# A nanobody against a bacterial carbohydrate-binding protein

Target, a bacterial carbohydrate-binding protein: MKETTPDTGGGQDVGGIDSQDWIAFGNVQIPRTGTYLVEYRVATPNNNGKISLDINSGATVLGEIDVPNTGSFASYRTVSHVVQITAGTYQFGLYAVTGGFDLNWWKITQLY

Starting nanobody, numbered sequentially along its chain: QVQLVEYGGGSVQAGGYLRLSCVASGSTFSRLNMGWYRQAPGKERELVASITNSGSTNYADSVKGRFTISRDNAKNTVYLQMNSLKPEDTAVYYCAAMYYGGDEYDYWGQGTQVTVSS

The two are predicted to dock like this:
Amino acid sequence: MKETTPDTGGGQDVGGIDSQDWIAFGNVQIPRTGTYLVEYRVATPNNNGKISLDINSGATVLGEIDVPNTGSFASYRTVSHVVQITAGTYQFGLYAVTGGFDLNWWKITQLY
Amino acid sequence: QVQLVEYGGGSVQAGGYLRLSCVASGSTFSRLNMGWYRQAPGKERELVASITNSGSTNYADSVKGRFTISRDNAKNTVYLQMNSLKPEDTAVYYCAAMYYGGDEYDYWGQGTQVTVSS
Repeated sequence: MKETTPDTGGGQDVGGIDSQDWIAFGNVQIPRTGTYLVEYRVATPNNNGKISLDINSGATVLGEIDVPNTGSFASYRTVSHVVQITAGTYQFGLYAVTGGFDLNWWKITQLY
Repeated sequence: QVQLVEYGGGSVQAGGYLRLSCVASGSTFSRLNMGWYRQAPGKERELVASITNSGSTNYADSVKGRFTISRDNAKNTVYLQMNSLKPEDTAVYYCAAMYYGGDEYDYWGQGTQVTVSS
């Protein structure tokens, strides 16, 4: 279920994320091998959320990031990590190693 | 690479029970969908039971109500409890795995023999 949030920018929420949930984002072309910034806009009163960015149907972990307590499901923060990605076309998996957070959006940007 | 090793096969009288286990290594088990397959001599390999990474189960009609698949992510293990065994359950049983986004099982154990005598 998607919902509109009171966050700056007013983006659509991807929705509530439970442990072992995953969301596929398909046919993303990565044109150059290099370092990429991955950002996640999250909200949670919980302390233990963790996202894994995966490819190859979950077989390859590009990186993991902890989801911090943001105070509530209505208080959003952007968290980020850098990952190394080889050029190619991928279906990315956002895998909830531990859930209990809302995800508003995510973004991947080439750094190098 | 995922490596799978089955345990618990053996011989049993009809009406008996066995519990198979399959221990996985080399990956994060919680990302795996797991299945049990079997193959009797001269027959095609068939799915017996499956369990998704999140715990949803599915069973072949021939085993519903008699077999139960379960998983213990802390032990990297999937189980098949086989009750009310019949001679037609005699087969080599294989553990199989795929990552959560896969559409076919890519990883297989070596198999364990189950023999059910009259």

All structures and effects reported here come from computed predictions, not measurements.

## CDR loops at the target's strands and loop

Q: In the starting binder, our parent sequence, CDR1 residue R31 forms salt bridges with target D54 and E64, hydrogen-bonds to S52 and rests against Y95. CDR2 residue N53 hydrogen-bonds to the target's Q20 backbone. What happens to binding with R31N+N53F?

A: Predicted binding falls sharply, and the mutant cannot be placed reliably on the target. Asparagine lacks arginine's charge and phenylalanine lacks a hydrogen-bonding side chain, so either mutation could be responsible. The parent stays.

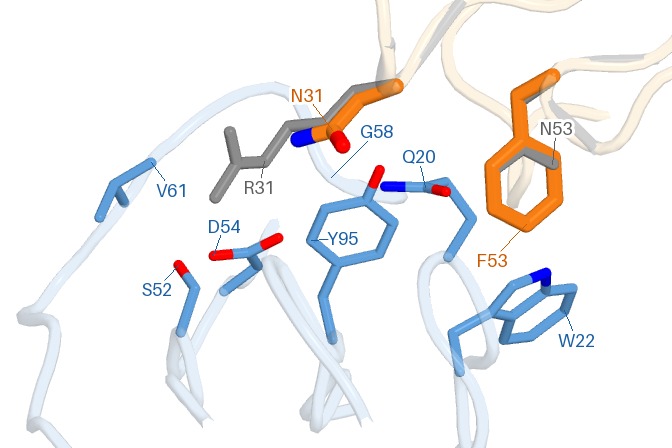
R31N+N53F overlaid on the parent's pose near target Q20, D54 and Y95, with old side chains gray, new ones orange and target residues blue. These views use one predicted model apiece and draw its polar contacts as dashes; a bond that most other predictions lack is treated as absent in the text.

Q: Binder Y99, in CDR3, lies against the target loop at S57, G58 and A59. Is Y99R tolerated without loss of affinity?

A: No, much of the predicted affinity is lost, and no convincing complex emerges. A flexible, charged chain probably covers these small, uncharged residues less well than a flat ring.

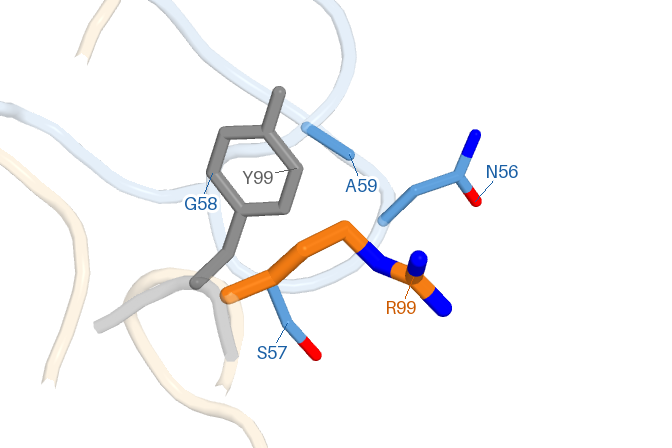
Y99R overlaid on the parent's pose beside target S57, G58 and A59.

Q: Binder Y100, also in CDR3, nestles against target W22, D54, S57, G58 and Y95. It hydrogen-bonds to D54, and its backbone pairs with that of S57. Does Y100R strengthen, weaken or preserve binding?

A: It weakens binding greatly, by this estimate, leaving the pose uncertain. Arginine could in principle pair with target D54, but it seems a poor replacement for a ring among aromatic neighbours.

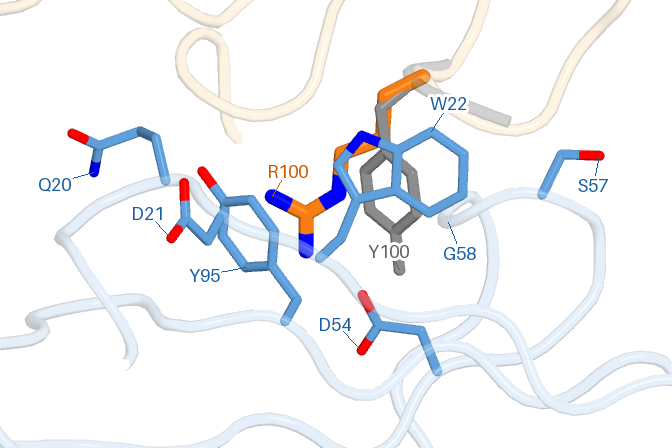
Y100R overlaid on the parent's pose near target W22, D54 and Y95.

Q: R31Y replaces the binder arginine that contacts target S52, D54, E64 and Y95. Should we expect an improvement?

A: No, expect a steep decline, with no dependable binding arrangement. Tyrosine can pack and hydrogen-bond, but it cannot form salt bridges, which may be what this acidic patch needs.

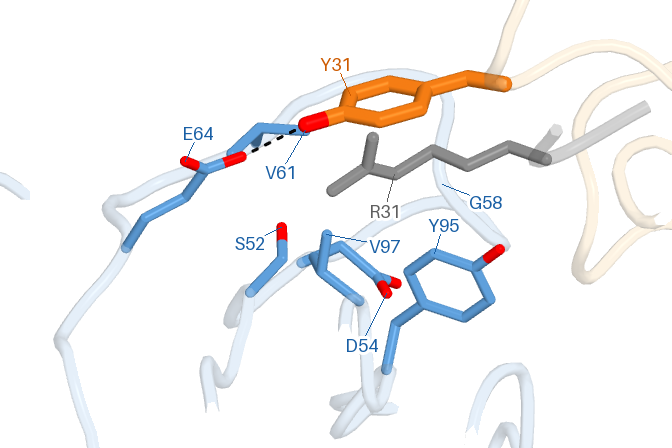
R31Y with target S52, D54, E64 and Y95.

Q: Does Y100T, at the binder ring that touches target W22 and Y95 and bonds to D54, make the binder stick better?

A: No, modelled binding is far worse, and the mutant's placement is unclear. Threonine keeps a hydroxyl but is probably too short to reach target D54 or fill the ring's space.

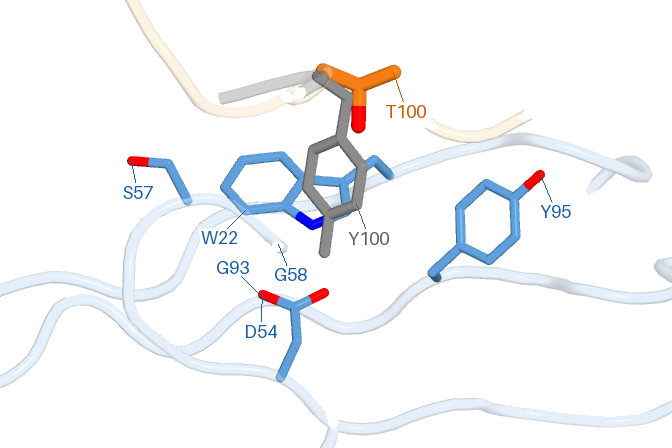
Y100T with target W22, D54 and Y95.

Q: Would Y100W, changing that same tyrosine beside target W22, D54, S57, G58 and Y95, bind better or worse than the parent sequence?

A: Worse in the prediction, though less drastically than with arginine or threonine. Tryptophan still hydrogen-bonds to target D54 and touches G58 and Y95, adding S52. However, it loses W22 and the S57 backbone bond, and binder Y99 also slips off S57. The larger ring apparently sits differently and disturbs the pairing of the loops.

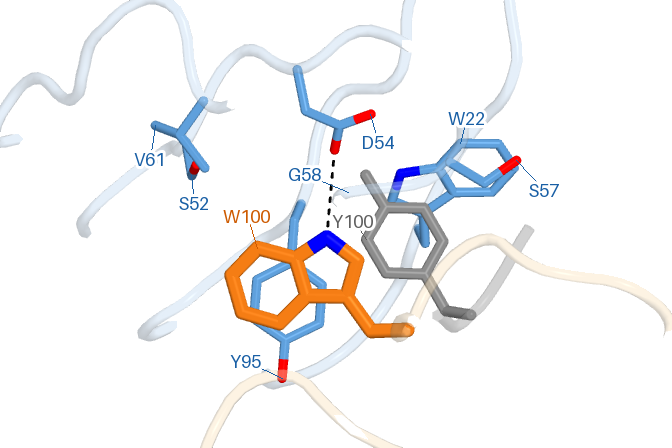
Y100W with target W22, S52, D54, S57 and Y95.

Q: Suppose we introduce R31K at the binder arginine bridging target D54 and E64. What happens to binding?

A: Computed binding drops heavily, and no trustworthy pose is found. Lysine keeps the positive charge, so charge alone appears insufficient. Arginine's flat guanidinium group can donate hydrogen bonds in several directions, which may suit this site. The starting sequence remains the parent.

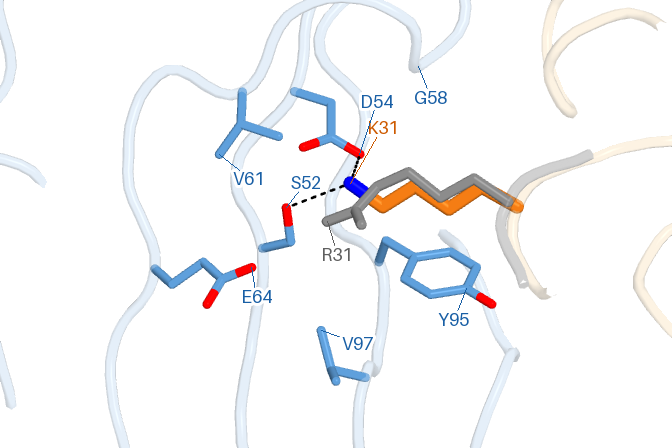
R31K with target S52, D54, E64 and Y95.

## The Q20 edge and the Y95 face

Q: Binder S54, in CDR2, makes no consistent contact with the target. Is S54N tolerated without loss of affinity?

A: Yes, and predicted affinity even improves. Binder N54 leans on target Q20 and hydrogen-bonds to D21, so the longer amide seems to reach a strand that serine could not. The gain comes even though binder R31 loses its salt bridge to target E64. This mutant becomes the parent sequence.

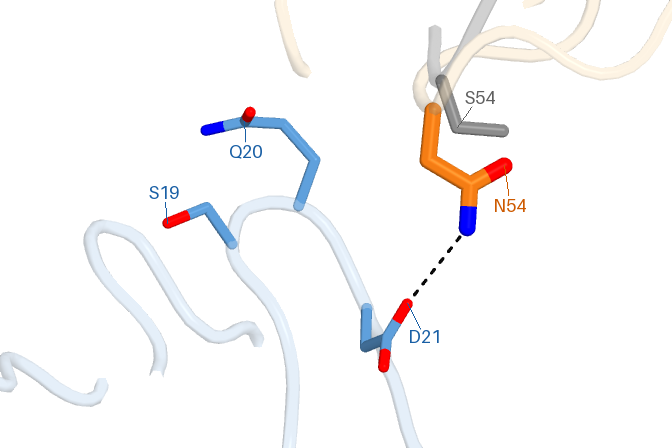
S54N with target S19, Q20 and D21.

Q: Binder S30, in CDR1, hydrogen-bonds to target Y95 through both backbone and side chain, while M98, in CDR3, has no lasting target contact. Does S30T+M98K strengthen, weaken or preserve binding?

A: It strengthens binding, according to the prediction. T30 keeps the bonds to target Y95 and adds contact with Q20, plausibly through its extra methyl group. K98 makes no lasting contact either, but could act indirectly through loop shape or charge. Neither mutation can be credited alone, and both join the parent sequence.

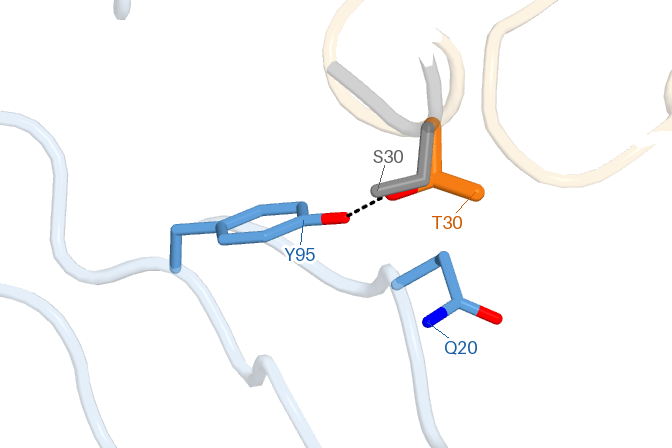
S30T with target Q20 and Y95.

Q: Binder N54 touches target Q20 and bonds to D21, while binder Y100 sits by W22 and Y95 and bonds to target D54 and the S57 backbone. Should we expect N54G+Y100F to improve the binder?

A: No, expect a large decline. G54 only grazes target Q20 and loses D21. F100 still contacts W22, G58 and Y95, but no longer D54 or S57. Binder T30 also lets go of Q20 and Y95, while R31 gains a bond to the target's G58 backbone. Removing polar groups seems to shift the interface, although each mutation's share is unknown. The parent is unchanged.

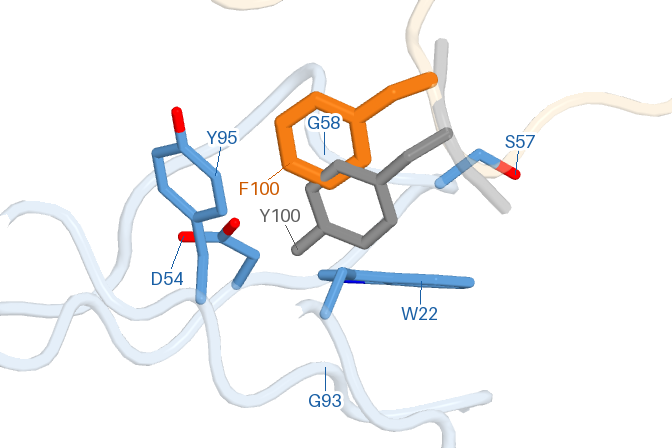
Y100F with target W22, D54, S57 and Y95.

## Around target D54 and the S57 loop

Q: Binder R31 now contacts target S52, D54 and Y95. Does R31Q make the binder stick better?

A: No, binding is predicted to be much worse, and the complex is poorly defined. Glutamine offers hydrogen bonds but is shorter and neutral, so it probably cannot replace the salt bridge to target D54.

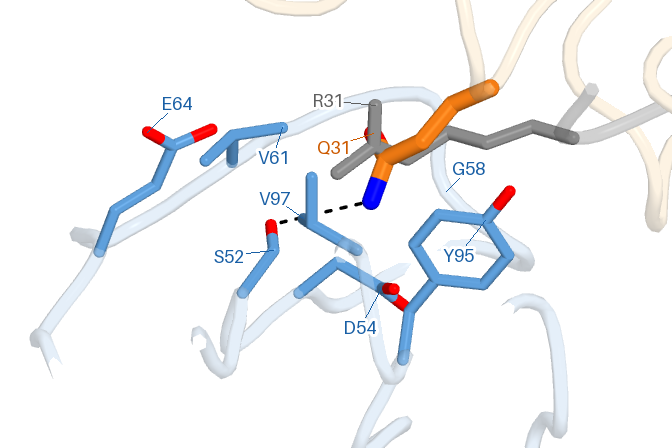
R31Q with target S52, D54 and Y95.

Q: Would Y99F, at the binder ring covering target S57, G58 and A59, bind better or worse than the parent sequence?

A: Worse, as modelled. Phenylalanine touches the same residues, so the contacts do not explain the loss. The tyrosine hydroxyl appears to matter even without an identified bond to the target.

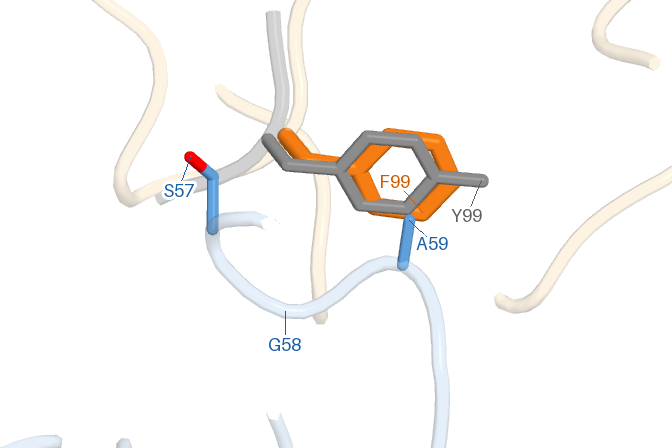
Y99F with target S57, G58 and A59.

Q: Suppose we introduce Y100R in the current parent, where the tyrosine still touches target W22 and Y95 and bonds to D54. What happens to binding?

A: Predicted binding again decreases sharply, without a credible pose. The mutations gained elsewhere do not appear to make up for the missing ring.

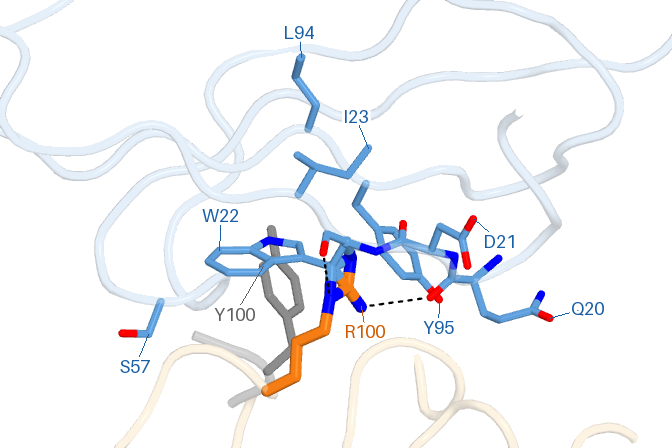
Y100R with target W22, S57 and Y95.

Q: Is R31M, at the binder arginine that bonds to target S52 and D54 and rests on Y95, tolerated without loss of affinity?

A: No, the computed loss is severe, and the mutant finds no reliable position. Methionine resembles arginine's nonpolar stem but lacks its charged tip. Together with the other substitutions here, this suggests the guanidinium group itself is needed.

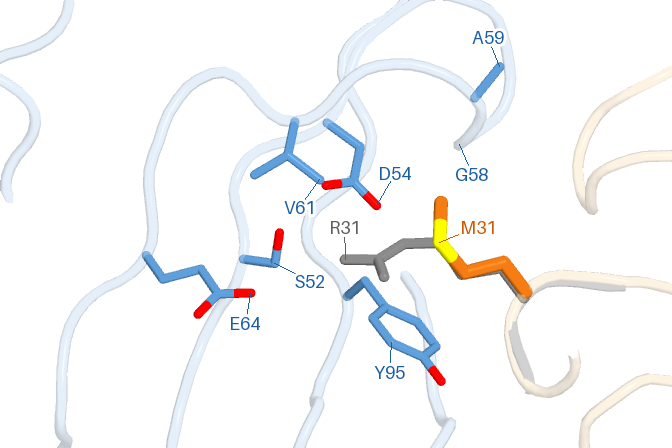
R31M overlaid on the parent's pose near target S52, D54 and Y95.

Q: Binder G101, in CDR3, uses its backbone to hydrogen-bond with both the backbone and side chain of target S57. Does G101M strengthen, weaken or preserve binding?

A: It strengthens binding, by this estimate. M101 keeps the backbone pairing and lies against target W22, A24, S57, Q91, F92 and G93. The bond to the S57 side chain goes, as does binder Y100's packing on S57. Covering a partly hydrophobic surface that glycine left open probably outweighs those losses. G101M joins the parent sequence.

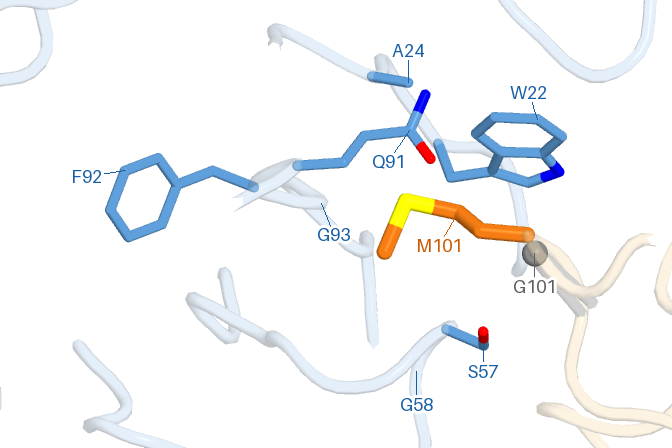
G101M with target W22, A24, S57, Q91, F92 and G93.

## Either side of target Y95

Q: Binder Y100 now packs against target W22, D54, G58 and Y95, retaining its bonds to D54 and the S57 backbone. Should we expect Y100G to improve the binder?

A: No, expect a major decline, with the binding pose left in doubt. Glycine removes the ring and hydroxyl and may loosen the loop. Neighbouring M101 does not seem able to compensate.

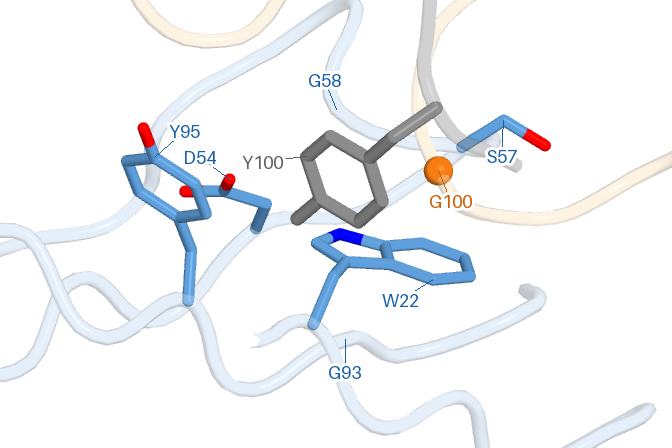
Y100G with target W22, D54, S57 and Y95.

Q: Binder T30 touches target Q20 and bonds to Y95 through backbone and side chain. Does T30G make the binder stick better?

A: No, predicted binding stays roughly where it was. G30 retains only the backbone bond to target Y95, suggesting that the side chain contributes little in this parent. T30 is kept.

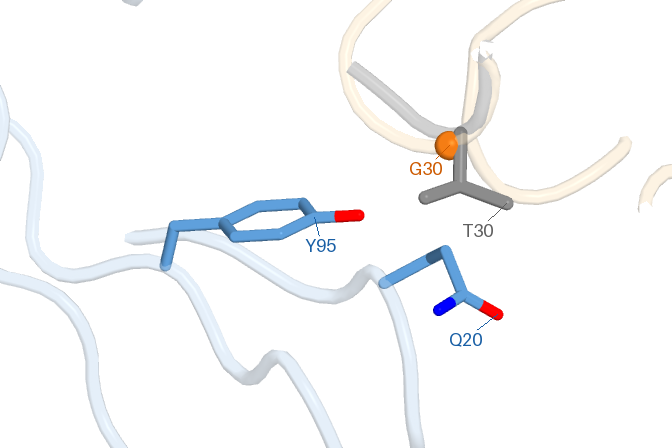
T30G with target Q20 and Y95.

## The whole interface

The best design carries S30T+S54N+M98K+G101M. Its interface is modelled with confidence, and it is predicted to bind far better than the starting nanobody.

Final sequence: QVQLVEYGGGSVQAGGYLRLSCVASGSTFTRLNMGWYRQAPGKERELVASITNNGSTNYADSVKGRFTISRDNAKNTVYLQMNSLKPEDTAVYYCAAKYYMGDEYDYWGQGTQVTVSS

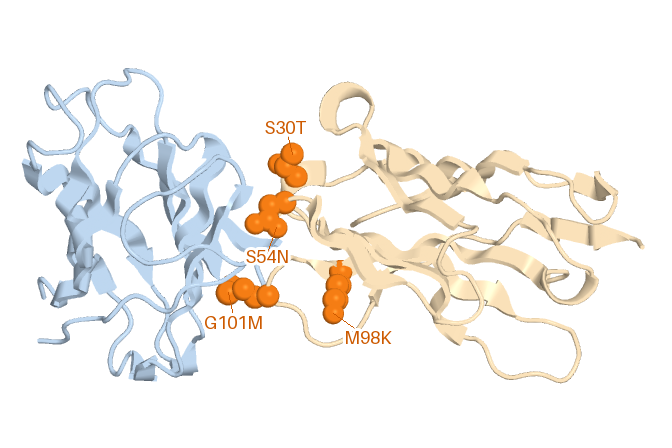
The final complex, with the target pale blue, the binder pale orange and side chains that differ from the start as orange spheres.

The predictions favor a core of binder R31, Y99 and Y100. Position 31 wants arginine, bridging target D54 while contacting S52 and Y95. Position 100 wants tyrosine, with its ring against target W22 and Y95 and its hydroxyl bonded to D54. Tyrosine is also preferred at 99, over the target's S57 to A59 loop.

Around that core, they favor an amide at binder 54 to reach target Q20 and D21. They also favor methionine at 101, covering the surface by target W22, A24 and F92 while keeping the backbone pairing with S57. Binder N53 bonds to target Q20 and W22 in the final model, but was never changed alone. Position 30 tolerates glycine, which keeps the backbone bond to target Y95, and the separate value of binder K98 is unknown.

The predictions argue against replacing the core residues, even with close relatives such as lysine at 31, phenylalanine at 99 or tryptophan at 100. Instead, they favor adding side-chain reach at neighbouring positions where target surface lies unused.